Designing a minibinder against a Rhodanobacteraceae phage tail assembly chaperone

The target is a phage tail assembly chaperone protein (E, or 41 or 14), possibly one domain of it: MIPGAILNLGGTEFTVPPINLRIDFDYKDAIAVLCEPEGNVDFRVYVEAASNVLFALVKRNYPDLTRDQFNDLIDLPMLRPIINGMLHISGYVGRPLEPAATGSASPSPEPASSDSSTPLLDGSPTTSSNV

The starting binder has 77 residues: SSKKVRYALRDIRESEEFFRDPAIKIPEPYAERWLESAYNLVMRVARGASGEEREELLRKYEEFKRLVRKKLEEQRQ

In silico complex, binder last:
């Protein structure tokens, strides 16, 4: 069993590991949604992204869990705190300075590719303003 | 308050909800990583915030840190 946070989901304990490289690659768009600062994301879009990522994490230790079973285990009020914690544990929040290279994440502070002006936990961001 | 400050305060509050749940357990290295990432977020936002907002951010972070330490001590029992 891969080490992780131990959560009580639906009355059962689950060990939920952090995001690995496969999930980082396969869920890049969903993770980007979760890292958007300030709720620029529609609630339904957020819930879909968060549940998709969390289900992928739980399946790392529980490969036989079905999506229907998972959907019955998670209460909506718990979804955001749990996924926020997994993002912290996995290193998507509070990231150090972005490399300044030509991609210039935010030299001119905002843009596009990384942190937006205010980007924060984004993701890429979260760290845009590591000042 | 600015959007960044509101975001950071919300992040702390949601983090506290996680650690207050007695049914949740977390390995110490992951809790330490969380404290580090939360510190980085708070300090980045606080450097751009005005005095009272900065003081509130730092105070909330210290409260969160104490909650995490308490949680880790409870897990060792």

The site centres on a target helix bearing R80, N84, H88 and I89, along with a strand around I6 and loops around G4, E38 and G94. The binder meets it with two helices and the loop between them. All structures and outcomes here come from computation, not from measurement. Each candidate is compared with the reference, the best design so far, and its substitutions carry forward only if it becomes the new reference.

What is the expected affinity change for the candidate with K4I and D11Q? A large decrease. In binder helix 1, D11 hydrogen-bonds to target N84 and H88, while Q11 keeps only the H88 bond and leans on target V93. Position 4 merely grazes the target in either form. The longer, neutral glutamine may fit this polar spot poorly, though the two substitutions cannot be separated.

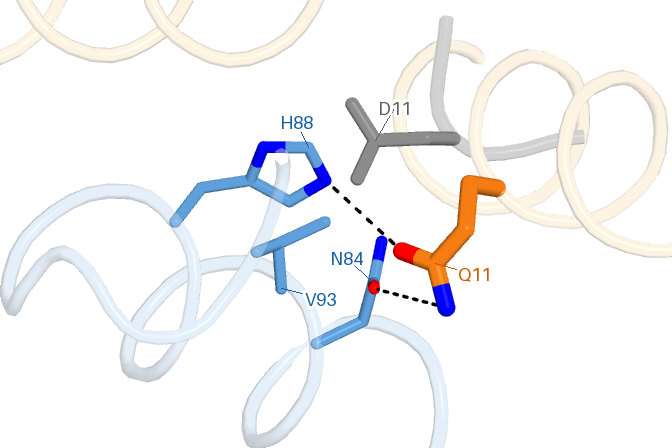
D11Q beside target N84, H88 and V93, with the old side chain gray, the new one orange and target residues blue. Here and below, any dashes link polar atoms that lie close in one sampled model; the discussion ignores those that don't recur across predictions.

Any binding penalty from W34T with R44Q? Yes, a large one is predicted. In helix 2, W34 lies against target G85, H88 and I89, and R44 against V131. The candidate cannot be placed reliably, so its contacts are unknown, but threonine may be too small to cover the target helix.

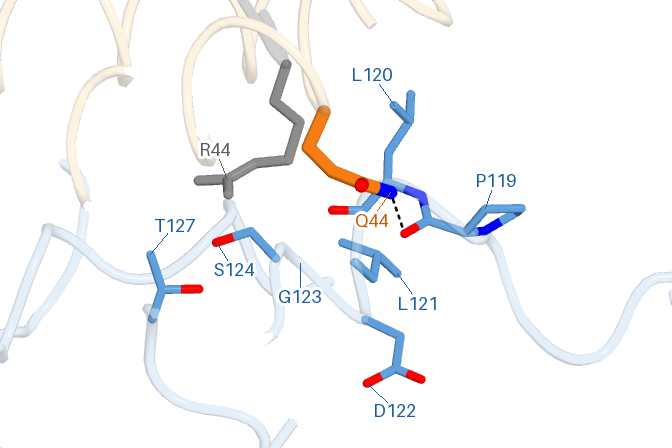
R44Q with target residues P119 to S124 and T127.

After P27D and L41K, does the binder hold the target more or less avidly? Much less avidly, the prediction says. Binder loop residue P27 rests on target G4, whereas D27 hardly reaches it. Position 41 only skims target V93 and G94 either way. Losing proline's rigidity and snug contact could be costly, as could either new charge.

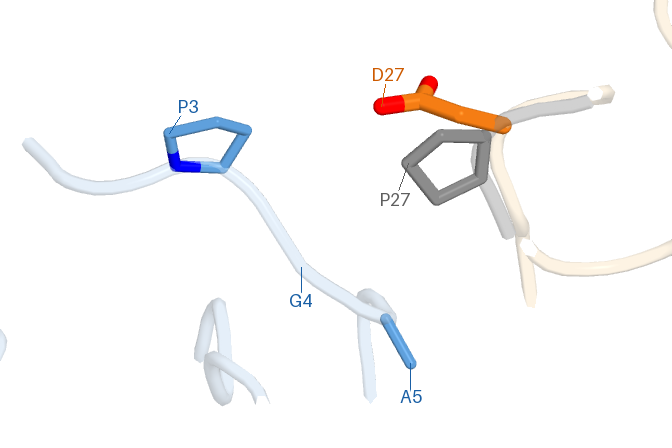
P27D near target P3, G4 and A5.

Would ordering Y7N give a better binder than the reference? No, it is predicted to be about equivalent. Y7 in helix 1 lies against target E38, while N7 just brushes P37 and E38. The pose shifts, and binder S37 gains packing on target H88 and a hydrogen bond to the V93 backbone, so the ring is either dispensable or compensated for.

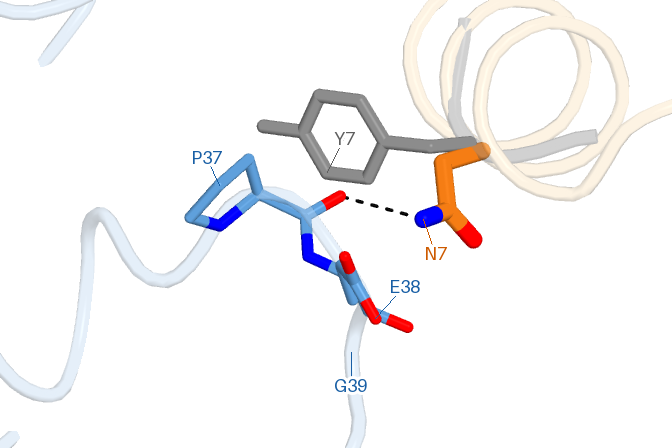
Y7N near target P37, E38 and G39, with the old binder laid onto the new pose.

What affinity change is expected from K3R with K25R? An increase, and this candidate becomes the reference. Both arginines keep the lysines' contacts: position 3 rests on target E38, and position 25 lies against target I6, with a hydrogen bond between their backbones. Binder Y7 also picks up target G39. These small differences do not clearly explain the gain.

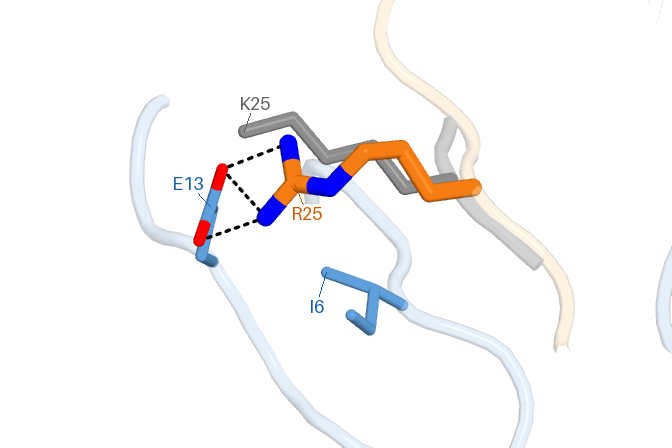
K25R beside target I6 and E13.

Is there a binding penalty for K4H, R25L and W34L together? Yes, a heavy predicted penalty. The pose shifts, and position 4 moves from target E38 to L97. L25 preserves the I6 contacts, while L34 keeps target G85 and H88 but loses I89. Binder Y7 and I26 lose contacts as R10 and F18 gain some. Leucine may be a poor substitute for a flat ring at 34, but too much changes to be sure.

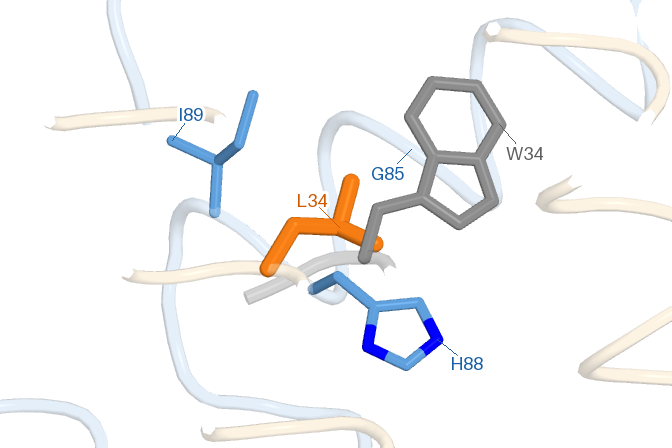
W34L beside target G85, H88 and I89.

After S15P, is binding more or less avid? Far less avid, as modelled. Binder S15 makes only glancing contact with target N84 and H88, yet the proline candidate has no dependable pose. Proline lacks the backbone NH that a helix needs, so it probably distorts helix 1 next to the interface.

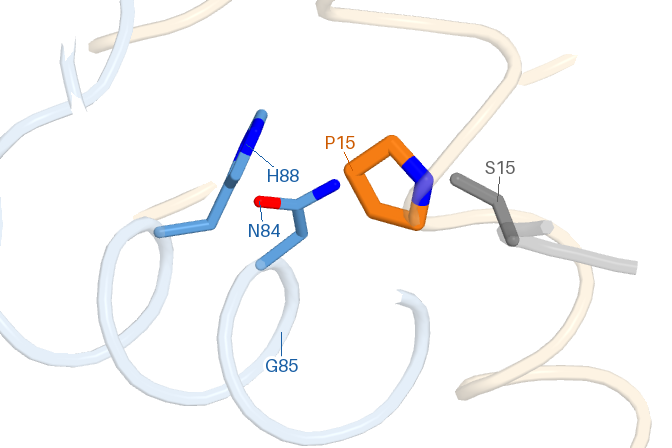
S15P near target N84, G85 and H88.

Would D11S with R25Y make a better binder? No, a much worse one is predicted. S11 still hydrogen-bonds to target N84 and H88, and Y25 retains the I6 contacts. However, binder Y7 leaves target E38 and G39, and binder E14 loses its salt bridge to R80 while gaining contact with N84. Both replacements of D11 remove a negative charge, which may matter, although neither is tested alone.

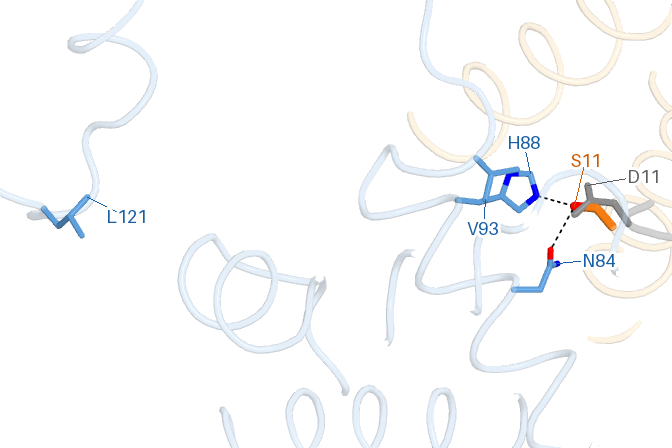
D11S with target N84, H88 and V93.

What is the expected affinity change with S15H, S37V and L41K? A steep drop. In the reference, S37 hydrogen-bonds to target H88 and touches G94, while S15 and L41 make scant contact. No trustworthy pose emerges for the candidate. Valine cannot supply that hydrogen bond, but crowding at 15 or charge at 41 could also contribute.

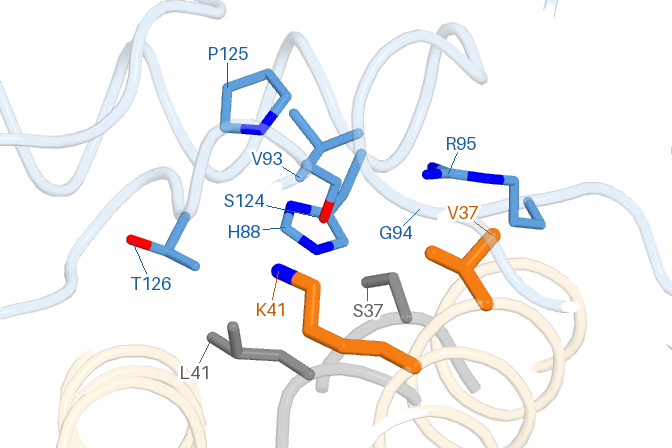
S37V and L41K with target H88, V93, G94 and R95.

Any binding penalty from Y7H? None to speak of is predicted, and no bonus either. The ring trades target E38 and G39 for P37, and binder D11 loses its bond to target N84. Position 7 again looks tolerant, and losing that N84 bond seems insufficient by itself to explain the earlier result with Q11.

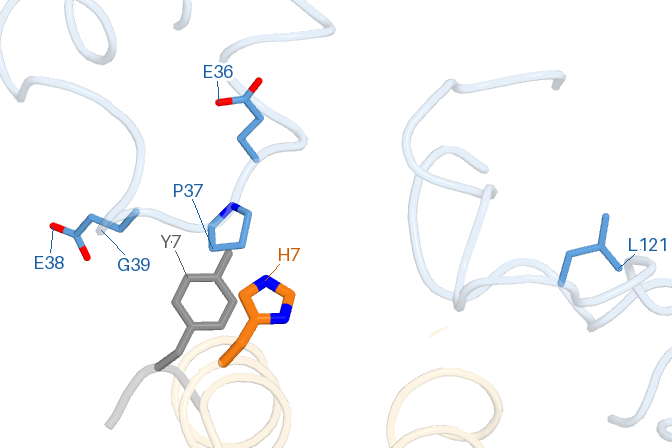
Y7H beside target E36, P37, E38 and G39.

After Y30Q, S37A and A38V, does the binder bind more or less avidly? Much less avidly, by prediction. In helix 2, Y30 covers target G4, P18 and I89, whereas Q30 misses P18. A37 gives up the hydrogen bond to target H88 and has no stable contact, and position 38 stays marginal. Binder Y7 and D11 also lose contacts. The missing ring at 30 and hydroxyl at 37 are both plausible causes.

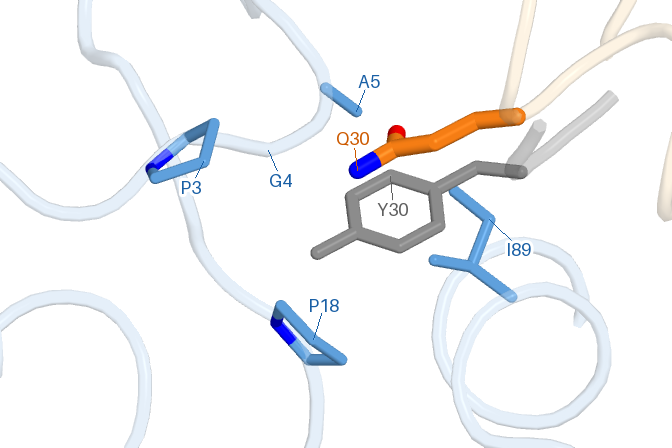
Y30Q among target P3, G4, P18 and I89.

Would ordering F18Y improve on the reference? No, it is predicted to bind worse. F18 in helix 1 rests on target L7. Y18 keeps L7 and adds I82, while binder Y7 loses target G39. The added contact brings no net benefit, perhaps because a hydroxyl is costly to bury among nonpolar side chains.

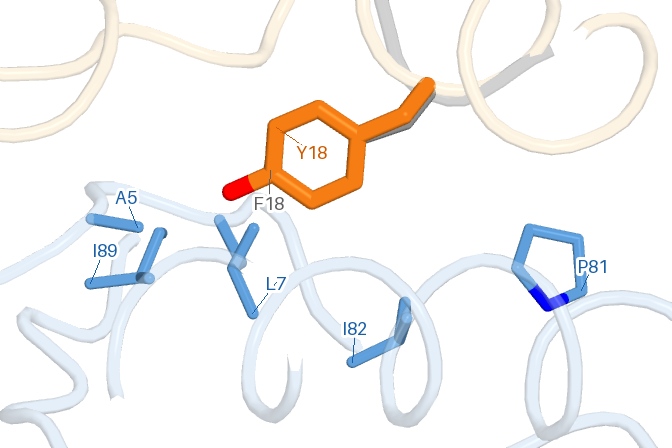
F18Y near target L7, P81, I82 and I89.

What affinity change is expected from E14D, Y30F and R44Q? An increase, so all three pass into the new reference. D14 gives up the salt bridge with target R80 but lies against both R80 and N84, and binder S15 gains a hydrogen bond to N84. F30 keeps target G4, P18 and I89 and adds P3, consistent with a nonpolar patch.

R44 scarcely reaches the target in the outgoing reference, whereas Q44 hydrogen-bonds to the backbone of target G94 and R95. No single substitution can take the credit, but the presence of R44Q here points to W34T as the likelier problem in their earlier pairing.

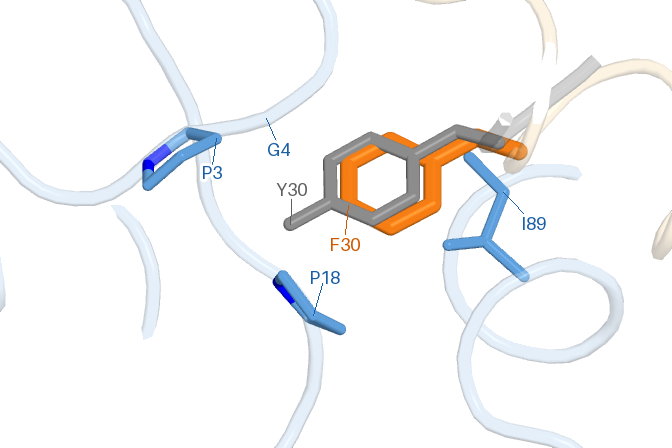
Y30F among target P3, G4, P18 and I89.

Does R10A carry a binding penalty? Essentially none is predicted, nor any bonus. R10 in helix 1 sits near the likewise positive target R80, and A10 has no lasting contact. Removing the apparent repulsion achieves little, perhaps because these flexible side chains can already avoid each other.

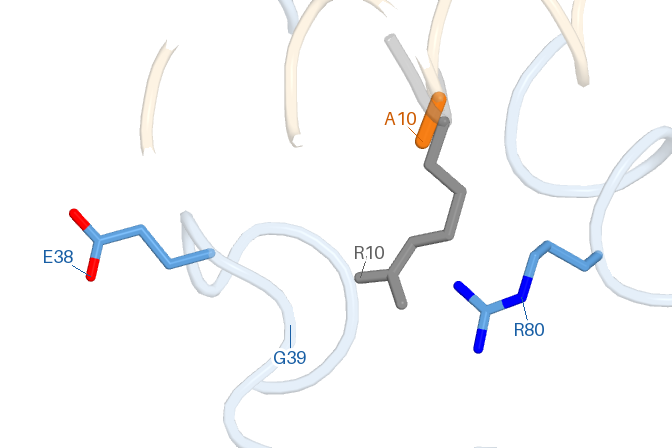
R10A with target E38, G39 and R80.

After W34H, does the binder hold the target more or less avidly? More avidly, as computed, and this candidate becomes the reference. H34 stays on target G85 and H88 but releases I89, as does binder I26. Meanwhile binder F18 moves from target L7 onto I82, G85 and I89.

The smaller ring may leave room for F18 to settle against the target helix. Size alone is an unlikely explanation, since the candidates containing T34 or L34 fare badly, albeit with other substitutions. Histidine may suit the spot by being both compact and flat.

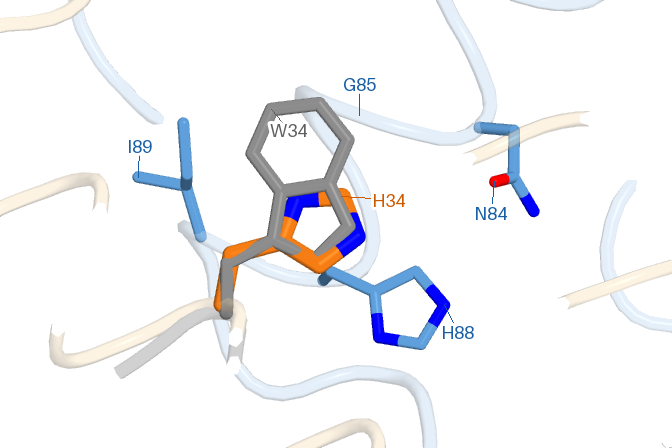
W34H beside target N84, G85, H88 and I89.

Would Y7F give a better binder than the reference? No, the prediction is for a roughly equal one. F7 keeps target P37 and E38 and adds G39, so the tyrosine hydroxyl appears to contribute little.

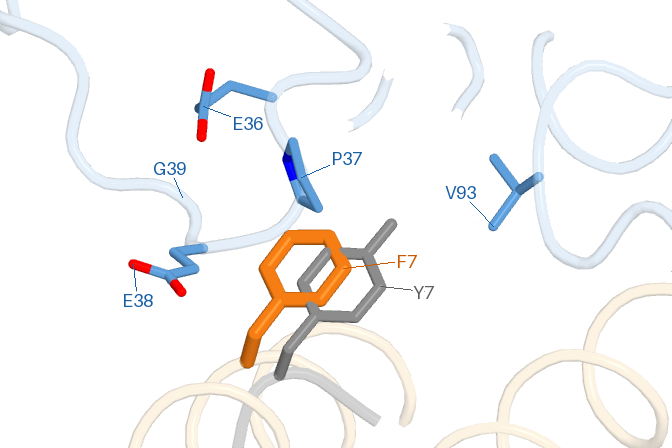
Y7F beside target E36, P37, E38 and G39.

What is the expected affinity change for R3W with N40T? None to speak of. W3 lies on target P37 and E38 but lacks arginine's salt bridge to E38, and binder Y7 loses its E38 contact. T40 still touches target G94 without hydrogen-bonding to its backbone. Either the new packing offsets these losses or they matter little.

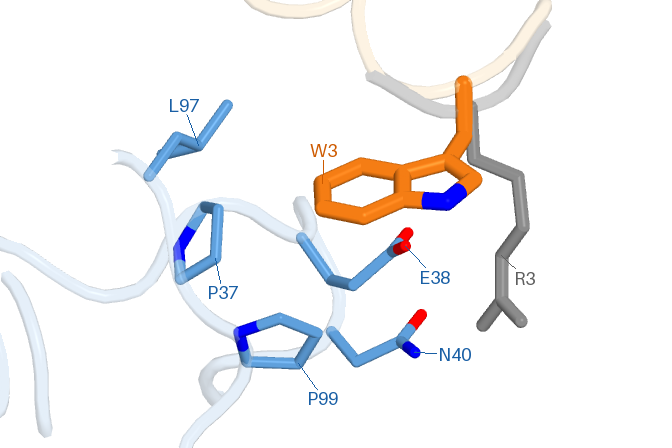
R3W with target P37, E38, N40 and L97.

The best design overall is the W34H candidate, which also carries K3R, K25R, E14D, Y30F and R44Q and is predicted, with a confident interface, to bind far better than the start: SSRKVRYALRDIRDSEEFFRDPAIRIPEPFAERHLESAYNLVMQVARGASGEEREELLRKYEEFKRLVRKKLEEQRQ

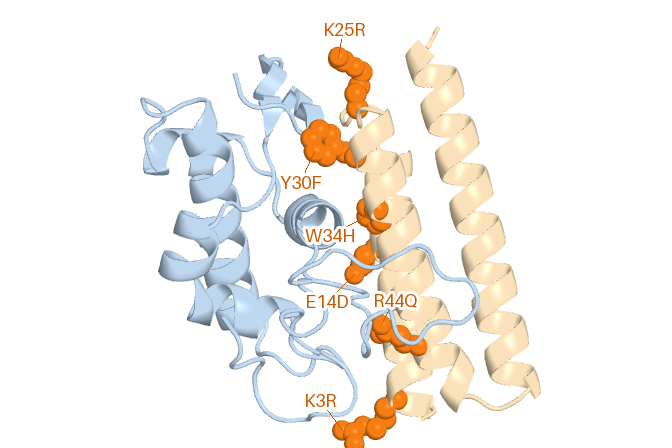
The final complex, with the target pale blue, the binder pale orange and side chains that differ from the start as orange spheres.

Against this target, the predictions favor nonpolar rings surrounded by short polar side chains. Binder F18 covers target P81, I82, G85 and I89, F30 sits among P3, G4, P18 and I89, and the compact ring of H34 lies on G85 and H88. Around them, binder D11, S15 and S37 supply hydrogen bonds to target N84 or H88, and D14 rests against R80 and N84.

Further out, the favored design uses the target's backbone. Binder A23 and R25 pair with the strand at N8 and I6, R25 adds a salt bridge to target E13, P27 rests on G4, and the amide of Q44 bonds to the R95 backbone. Binder positions 7 and 10 look tolerant, as do 3 and 40 when changed together.

The predictions argue most directly against proline at 15 and a hydroxyl on the ring at 18. On the weaker evidence of combined substitutions, they also discourage removing the charge at 11, the proline at 27, the rings at 30 and 34, or the hydroxyl at 37.